# Designing a minibinder for a Bacillus polyketide cyclase/dehydrase/lipid transport protein

Target sequence: MIRNQVVIEKNQASVFERVVEAGHREHWMDEIQSINMEGPVRAGTKFIQNQIEGKRKTTYQGVIEKIEAPHYFSYKLISNAFDMRIGYELQGQGASTNVIQFYDVRYKSFFAKMMGTLFSGLMKRLARKQLDNLKEYCERG

Starting binder: SEERVAVLEEALEIANDPDFDIYDIMYVITETMKFAYDMLKNKEKASEREIDLAERILKRAIELEKVSKDEALRNAIKRHIGMLTVKIEKLKKQ

Predicted structure:
């Protein structure tokens, strides 16, 4: 499991909106090319997430797992090789918000597990970069 | 075995991708060398494919060592280059 934390100088409701809304997420997650929601933003809603990393293009089936505004949001990305749960816990303190980001990966084969082990450090760096980008995005406006 | 070779081939392809951030690639090559070493460490003989793959990984690692600006990361790459080089040379003598 990857777990990162950052303090964002923006109120909790505003940060939560930027974490939850697909239109916002495309602005702080550099790898995302598109997110196509299949319905309103609520638990169980499916979406398609298209990504590019280097020359690699990947399409994930997504599903919103839980939304507890304004402090908790999680979703799953589903592929043949693994399922990935991504989540955000928010705690507001007036004009600032503490954000905990977590990634949890379930590998579906031995090959996928070996790849995941090899790339675990890169995964951690990319997750940290996403969280830092969220801070920058929120604080810029 | 064949699965481990496939993992290493994939990792090397990513390490050679010019569109990846160079700093991220340096982490990838380090982990790739560790995995290659673990694959070979208890063998007395390795296939031509395994040796060729390990040598290609080593070549890329040497390139990345030369351009690394982070001292700690450069030292880690250098250490694993040394370990893998010694292992490859032992396997080629047999």
């Amino acid at each position: 499991m990857i777990r990162n934390q950052v303090v964002i100088e923006k109120n909790q409701a505003s940060v939560f909106e930027r974490v939850v809304e697909a239109g916002h997420r495309e602005h702080w997650m550099d790898e995302i090319q598109s997110i196509n929601m299949e319905g309103p933003v609520r638990a169980g809603t499916k979406f398609i997430q298209n990504q590019i990393e280097g020359k690699r293009k990947t399409t994930y089936q997504g599903v919103i797992e839980k939304i507890e505004a304004p402090h908790y949001f999680s979703y799953k990305l589903i592929s043949n090789a693994f399922d990935m749960r991504i989540g955000y816990e928010l705690q507001g303190q007036g004009a600032s918000t503490n954000v905990i980001q977590f990634y949890d990966v379930r590998y579906k084969s031995f090959f996928a597990k070996m790849m995941g082990t090899l790339f675990s450090g890169l995964m951690k760096r990319l997750a940290r970069k996403q969280l830092d980008n969220l801070k920058e995005y929120c604080e810029r406006g | 075995s064949e699965e481990r070779v496939a993992v290493l081939e994939e990792a090397l392809e990513i390490a050679n991708d010019p569109d990846f951030d160079i700093y991220d690639i340096m982490y990838v090559i380090t982990e790739t060398m560790k995995f290659a070493y673990d694959m070979l460490k208890n063998k007395e003989k390795a296939s031509e494919r395994e040796i060729d793959l390990a040598e290609r990984i080593l070549k890329r690692a040497i390139e990345l060592e030369k351009v690394s600006k982070d001292e700690a990361l450069r030292n880690a790459i250098k250490r694993h280059i040394g370990m893998l080089t010694v292992k490859i040379e032992k396997l080629k003598k047999q």

All structures and binding outcomes here are computed predictions, not measurements.

## The binder's first helix

What happens when the binder changes glutamate 3 to tyrosine, glutamate 10 to alanine and aspartate 21 to asparagine? Glu10 forms a salt bridge with target Arg56 and touches target Met115, while Glu3 and Asp21 only graze the target.

Predicted binding is weaker, and the starting design remains the running best. The candidate cannot be placed reliably, so the missing salt bridge is only a possible cause.

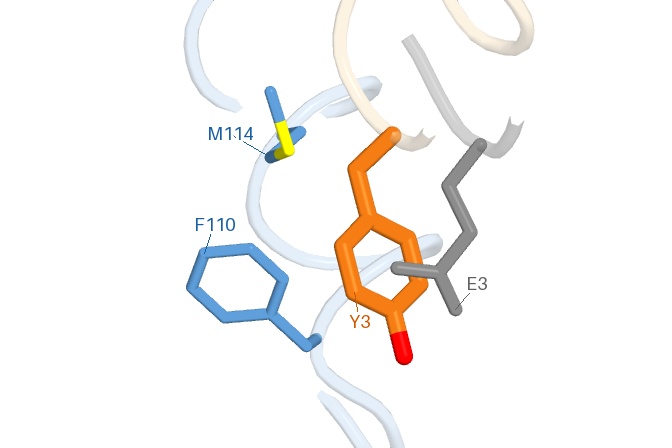
Glutamate 3 to tyrosine beside target Phe110 and Met114, with the old side chain gray, the new one orange and target residues blue. Dashes in these pictures mark polar contacts in a single prediction; only those that persist from model to model count as bonds in the text.

How about valine 7 to methionine, isoleucine 14 to tryptophan and valine 28 to tryptophan? Val7 rests against the target's Phe111, Met114 and Met115, Ile14 against its Arg56 and Phe119, and Val28 against its Phe119 and Leu122.

This is a far poorer predicted binder, with no dependable bound structure. All three side chains grow, which may crowd the interface.

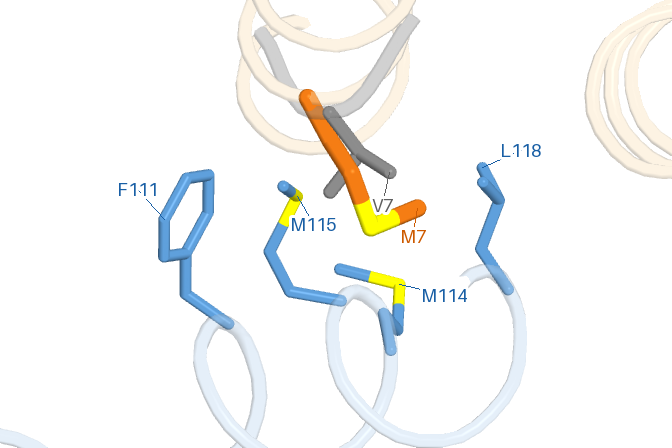
Valine 7 to methionine, laid onto the earlier pose, with target Phe111, Met114, Met115 and Leu118.

What follows from alanine 6 to arginine, valine 7 to leucine and methionine 39 to alanine? Ala6 brushes target Phe111 beside Val7's patch, and Met39 has no lasting target contact.

The combination is predicted to impair binding. Its placement is uncertain, and no single change can be blamed.

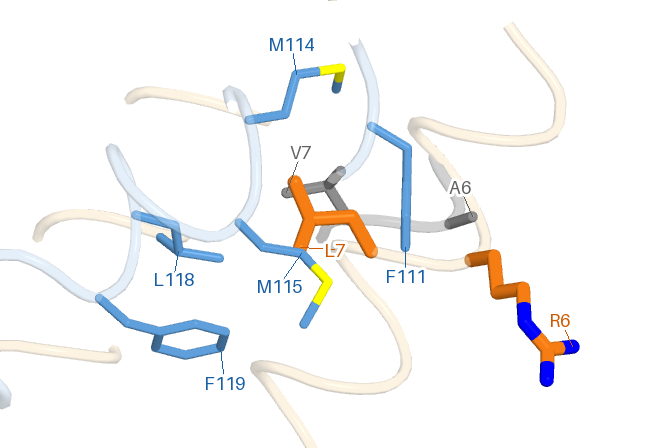
Valine 7 to leucine and alanine 6 to arginine, near target Phe111, Met114 and Met115.

## The binder's second helix

Binder Glu31 lies against target Leu118. What does changing glutamate 31 to aspartate do?

Predicted binding is much stronger, and this candidate becomes the running best. Asp31 still touches target Leu118, which binder Val7 now reaches too. The charge is unchanged, so the likely advantage is a shorter side chain that fits more easily against the target helix.

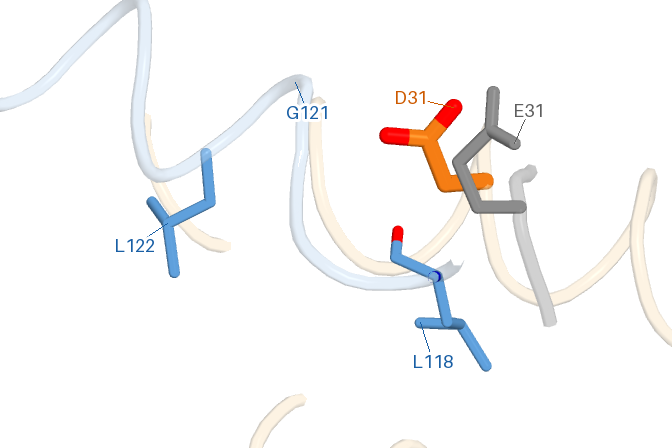
Glutamate 31 to aspartate, with target Leu118, Gly121 and Leu122.

Binder Asp24 now touches the target's Leu122 and forms salt bridges with its Arg125 and Lys129. How does aspartate 24 to methionine fare?

The modelled interaction gets stronger, so Met24 joins Asp31 in the running best. Met24 meets target Glu53, Leu122 and Leu126. In the binder's loop, Asp19 gains a backbone hydrogen bond with target Lys55, and Phe20 meets target Arg56, whose salt bridges to binder Glu10 and Glu13 disappear. A flexible nonpolar side chain against the leucines, together with the resettled loop, plausibly outweighs the lost charge pairs.

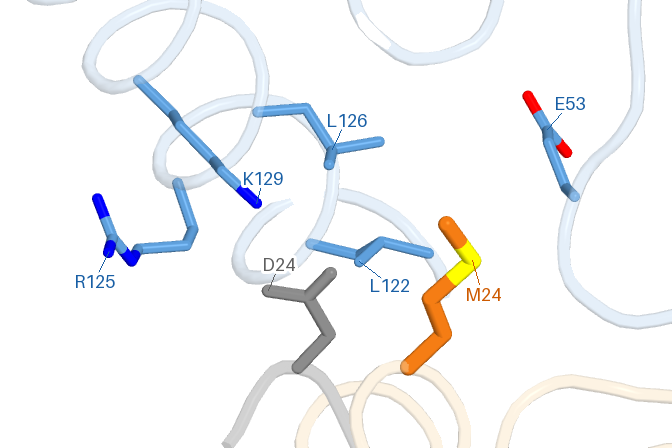
Aspartate 24 to methionine, with target Glu53, Leu122, Arg125, Leu126 and Lys129.

What of phenylalanine 20 to proline, aspartate 31 to lysine and valine 67 to glutamate? Phe20 touches target Arg56, and Val67 has no regular target partner. Asp31, beside target Leu118, now also hydrogen-bonds to the backbone of target Ser120 and Gly121.

The set is predicted to be very harmful and yields no trustworthy complex. Lysine is long and cannot accept hydrogen bonds as aspartate does, though the other changes may also contribute.

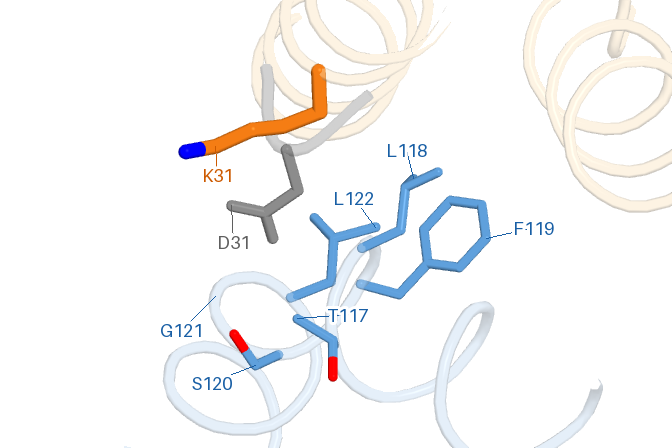
Aspartate 31 to lysine, with target residues Thr117 through Leu122.

## The nonpolar patch and its surroundings

How does the binder respond to valine 7 to methionine, valine 28 to tryptophan and phenylalanine 35 to glutamate? Val7 contacts the target's Phe111, Met114, Met115 and Leu118, Val28 its Phe119, and Phe35 its Met114 and Leu118.

Predicted binding is far weaker, and the bound arrangement is unresolved. Added bulk and a charge facing a nonpolar surface are both plausible causes.

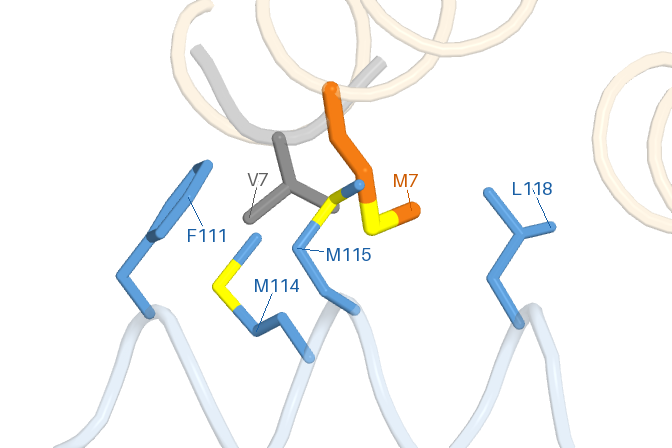
Valine 7 to methionine, with target Phe111, Met114, Met115 and Leu118.

On that same patch, what does valine 7 to alanine do alone?

It is predicted to be harmless but brings no clear gain, so the running best keeps valine. Ala7 retains only target Phe111 and Met114, while binder Ala11 picks up target Leu118, perhaps compensating.

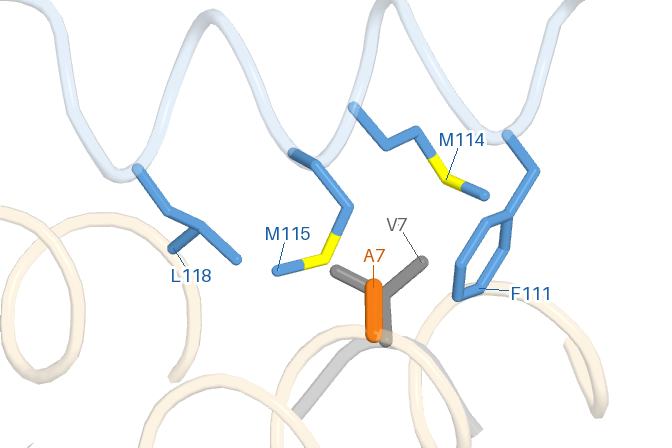
Valine 7 to alanine, with target Phe111, Met114, Met115 and Leu118.

Binder Glu10 leans on target Met115. Does reversing its charge, glutamate 10 to lysine, matter?

Predicted binding is about the same, and the change is not kept. Lys10 still touches that methionine, suggesting that charge matters little here, although binder Ile14 loses target Phe119 and binder Met24 loses target Leu126.

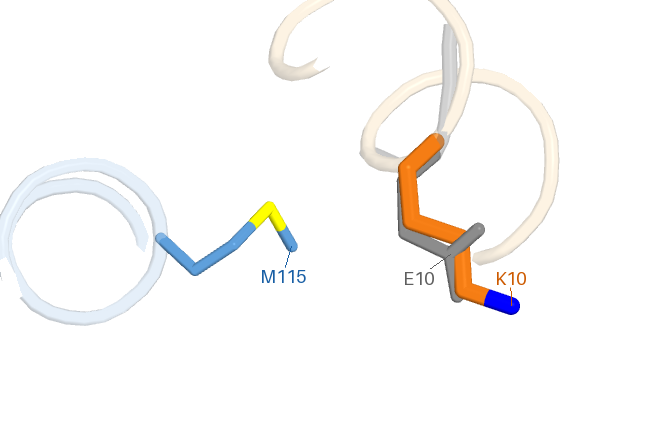
Glutamate 10 to lysine, with target Met115.

## The loop and its flanking helices

What comes of aspartate 17 to asparagine, phenylalanine 20 to isoleucine and tyrosine 27 to glutamate? Asp17 forms a salt bridge with target Arg56, which Phe20 also touches, and Tyr27 covers target Gly121, Leu122 and Arg125.

The modelled interaction gets much weaker. No reliable structure emerges, but removing the charge pair and both aromatic rings probably costs attraction and contact surface.

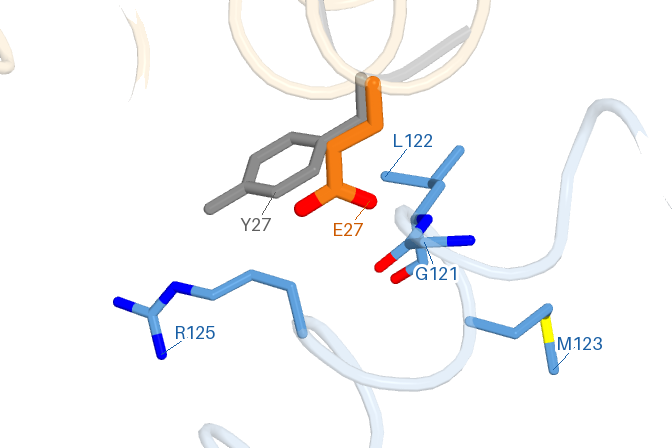
Tyrosine 27 to glutamate, laid onto the earlier pose, with target Gly121, Leu122, Met123 and Arg125.

And glutamate 3 to methionine, valine 7 to proline and methionine 83 to leucine? Glu3 skims the nonpolar target patch where Val7 sits, while Met83 makes no consistent contact.

Together they are predicted to impair binding severely. The binder shifts: Met3 meets the target's Phe110 and Met114, and Pro7 its Phe111 and Met115. Binder Asp19 loses its hydrogen bond to target Lys55, while Phe20 leaves target Arg56 and Met24 leaves target Glu53. Proline may distort the first helix, though its effect is not isolated.

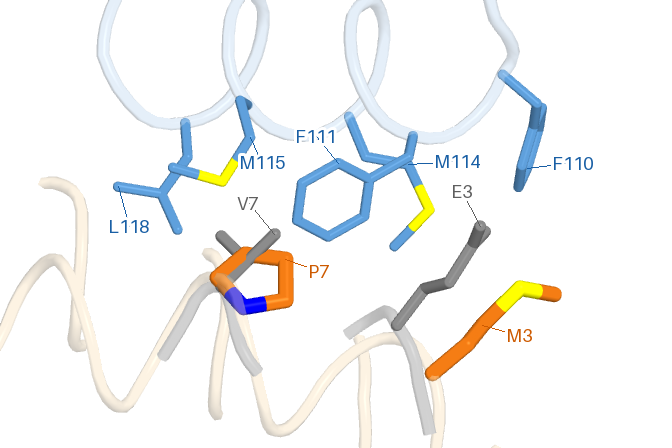
Valine 7 to proline and glutamate 3 to methionine, with the old binder laid onto the new pose, near target Phe110, Phe111, Met114 and Met115.

How do alanine 11 to leucine, aspartate 21 to alanine and aspartate 31 to tyrosine fare? Ala11 lightly contacts the target's Met115 and Leu118, Asp21 grazes its Glu53 and Gly54, and Asp31 hydrogen-bonds to its backbone.

This candidate is a much poorer predicted binder and has no convincing placement. Larger residues at 11 and 31 may hold the helices away from the target.

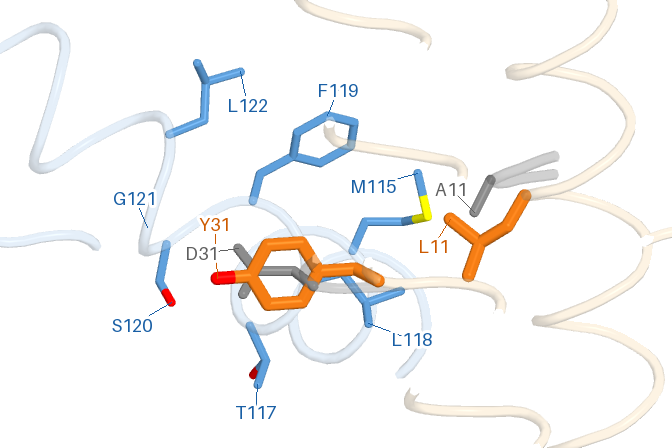
Aspartate 31 to tyrosine and alanine 11 to leucine, near target Met115, Leu118 and Gly121.

Binder Ile25 has no persistent contact with the target. What does isoleucine 25 to alanine do?

It is predicted to be harmful. Ala25 also stays off the target, yet the links from binder Asp19, Phe20 and Met24 to target Lys55, Arg56 and Glu53 suffer again, while binder Glu10 and Ala11 gain contacts. Isoleucine may brace the binder's own fold near the loop.

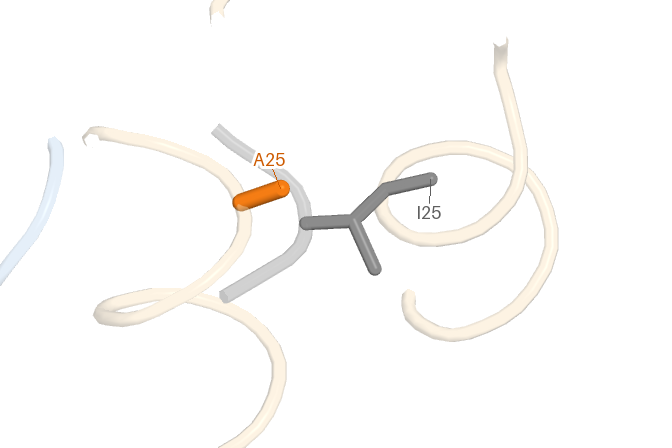
Isoleucine 25 to alanine, with no target residue close enough to draw.

## Along the target's helical face

With Met24 present, what does aspartate 31 to glutamate do? Asp31 touches the target's Leu118 and bonds to the backbone of its Ser120 and Gly121.

Predicted binding is much weaker, with no well-defined complex. This single reversal supports the inference that one extra methylene group fits poorly here.

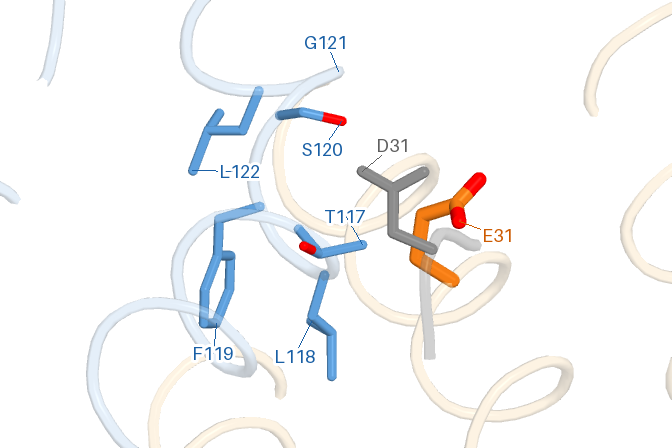
Aspartate 31 to glutamate, with target residues Thr117 through Leu122.

What about valine 7 to alanine, tyrosine 23 to glutamate and aspartate 38 to asparagine? Val7 occupies the nonpolar patch, Tyr23 just reaches target Arg125, and Asp38 has no stable target contact.

The trio is predicted to improve binding, and all three changes enter the running best. Ala7 touches target Phe111 and Met114, binder Ala11 gains target Leu118, and binder Met24 loses target Leu126. Glu23 only grazes the arginine, and Asn38 gains no partner. Ala7 alone is neutral, so the other changes or the combination presumably matter, but the contacts do not explain the gain.

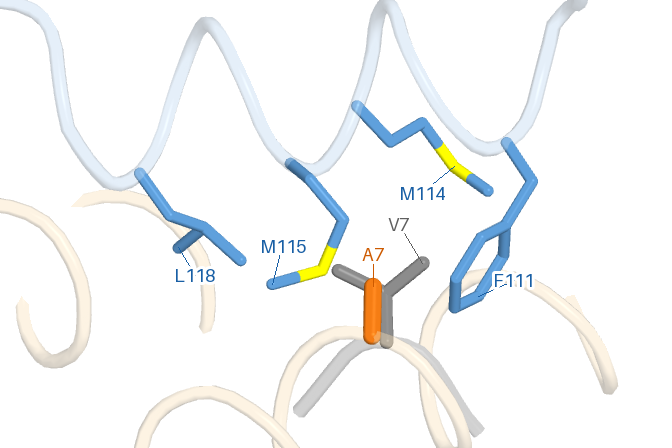
Valine 7 to alanine, with target Phe111, Met114, Met115 and Leu118.

What results from glutamate 3 to arginine, aspartate 19 to glutamate and aspartate 31 to serine? Glu3 skirts the nonpolar patch, Asp19 pairs backbones with target Lys55, and Asp31 bonds to the backbone of target Gly121.

The modelled interaction gets far weaker. Arg3 stays peripheral, Glu19 touches target Gly54 and Lys55, and Ser31 touches target Leu118, but both hydrogen bonds vanish. Binder Ala7, Phe20 and Met24 also lose contacts. Shortness alone may not suffice at 31, although the accompanying changes leave that uncertain.

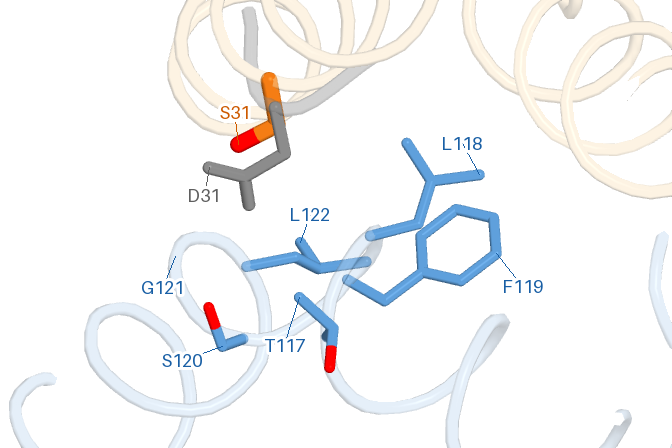
Aspartate 31 to serine, with target residues Thr117 through Leu122.

Binder Glu10 still rests against target Met115. What is the effect of glutamate 10 to valine?

Predicted binding is essentially unchanged, and the running best keeps glutamate. Val10 preserves the contact, as lysine does, which suggests that side-chain carbons are enough.

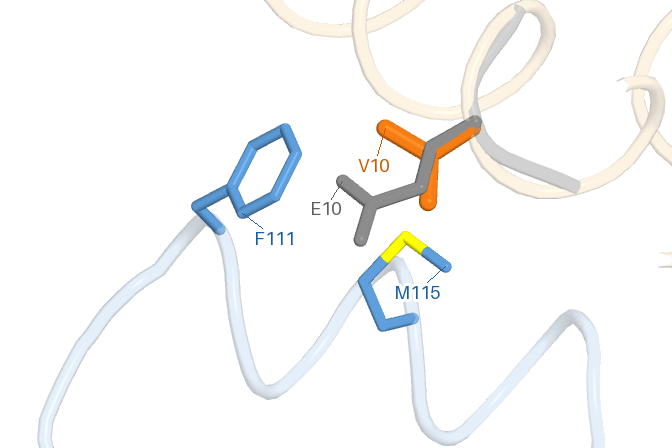
Glutamate 10 to valine, with target Phe111 and Met115.

## The whole interface

The best design overall, a far better predicted binder than the start, carries valine 7 to alanine, tyrosine 23 to glutamate, aspartate 24 to methionine, glutamate 31 to aspartate and aspartate 38 to asparagine.

Final binder: SEERVAALEEALEIANDPDFDIEMIMYVITDTMKFAYNMLKNKEKASEREIDLAERILKRAIELEKVSKDEALRNAIKRHIGMLTVKIEKLKKQ

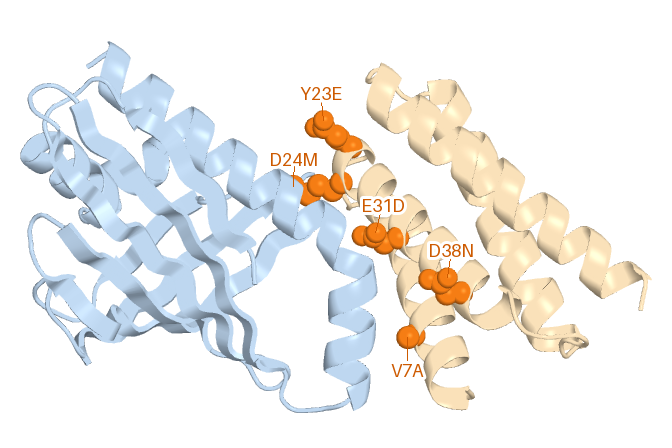
The final complex, with the target pale blue, the binder pale orange and side chains that differ from the start as orange spheres.

The predictions most clearly favor aspartate at binder position 31, short and able to accept a hydrogen bond from the target backbone at Gly121. At 24 they prefer nonpolar methionine to aspartate, beside target Leu122.

The favored design covers the target's helical face with small Ala7 and Ala11, aliphatic Ile14 and Val28, and aromatic Tyr27 and Phe35. Its Asp19 and Phe20 hold target Lys55 and Arg56. Of these binder positions only 7 is changed alone, and it accepts valine or alanine. Position 10 tolerates glutamate, lysine or valine.

The predictions argue against lengthening residue 31 or trimming Ile25 to alanine. Less certainly, because the changes come in groups, they also disfavor added bulk at 7, 11, 14 and 28, proline at 7 or 20, and glutamate in place of the aromatic rings at 27 and 35.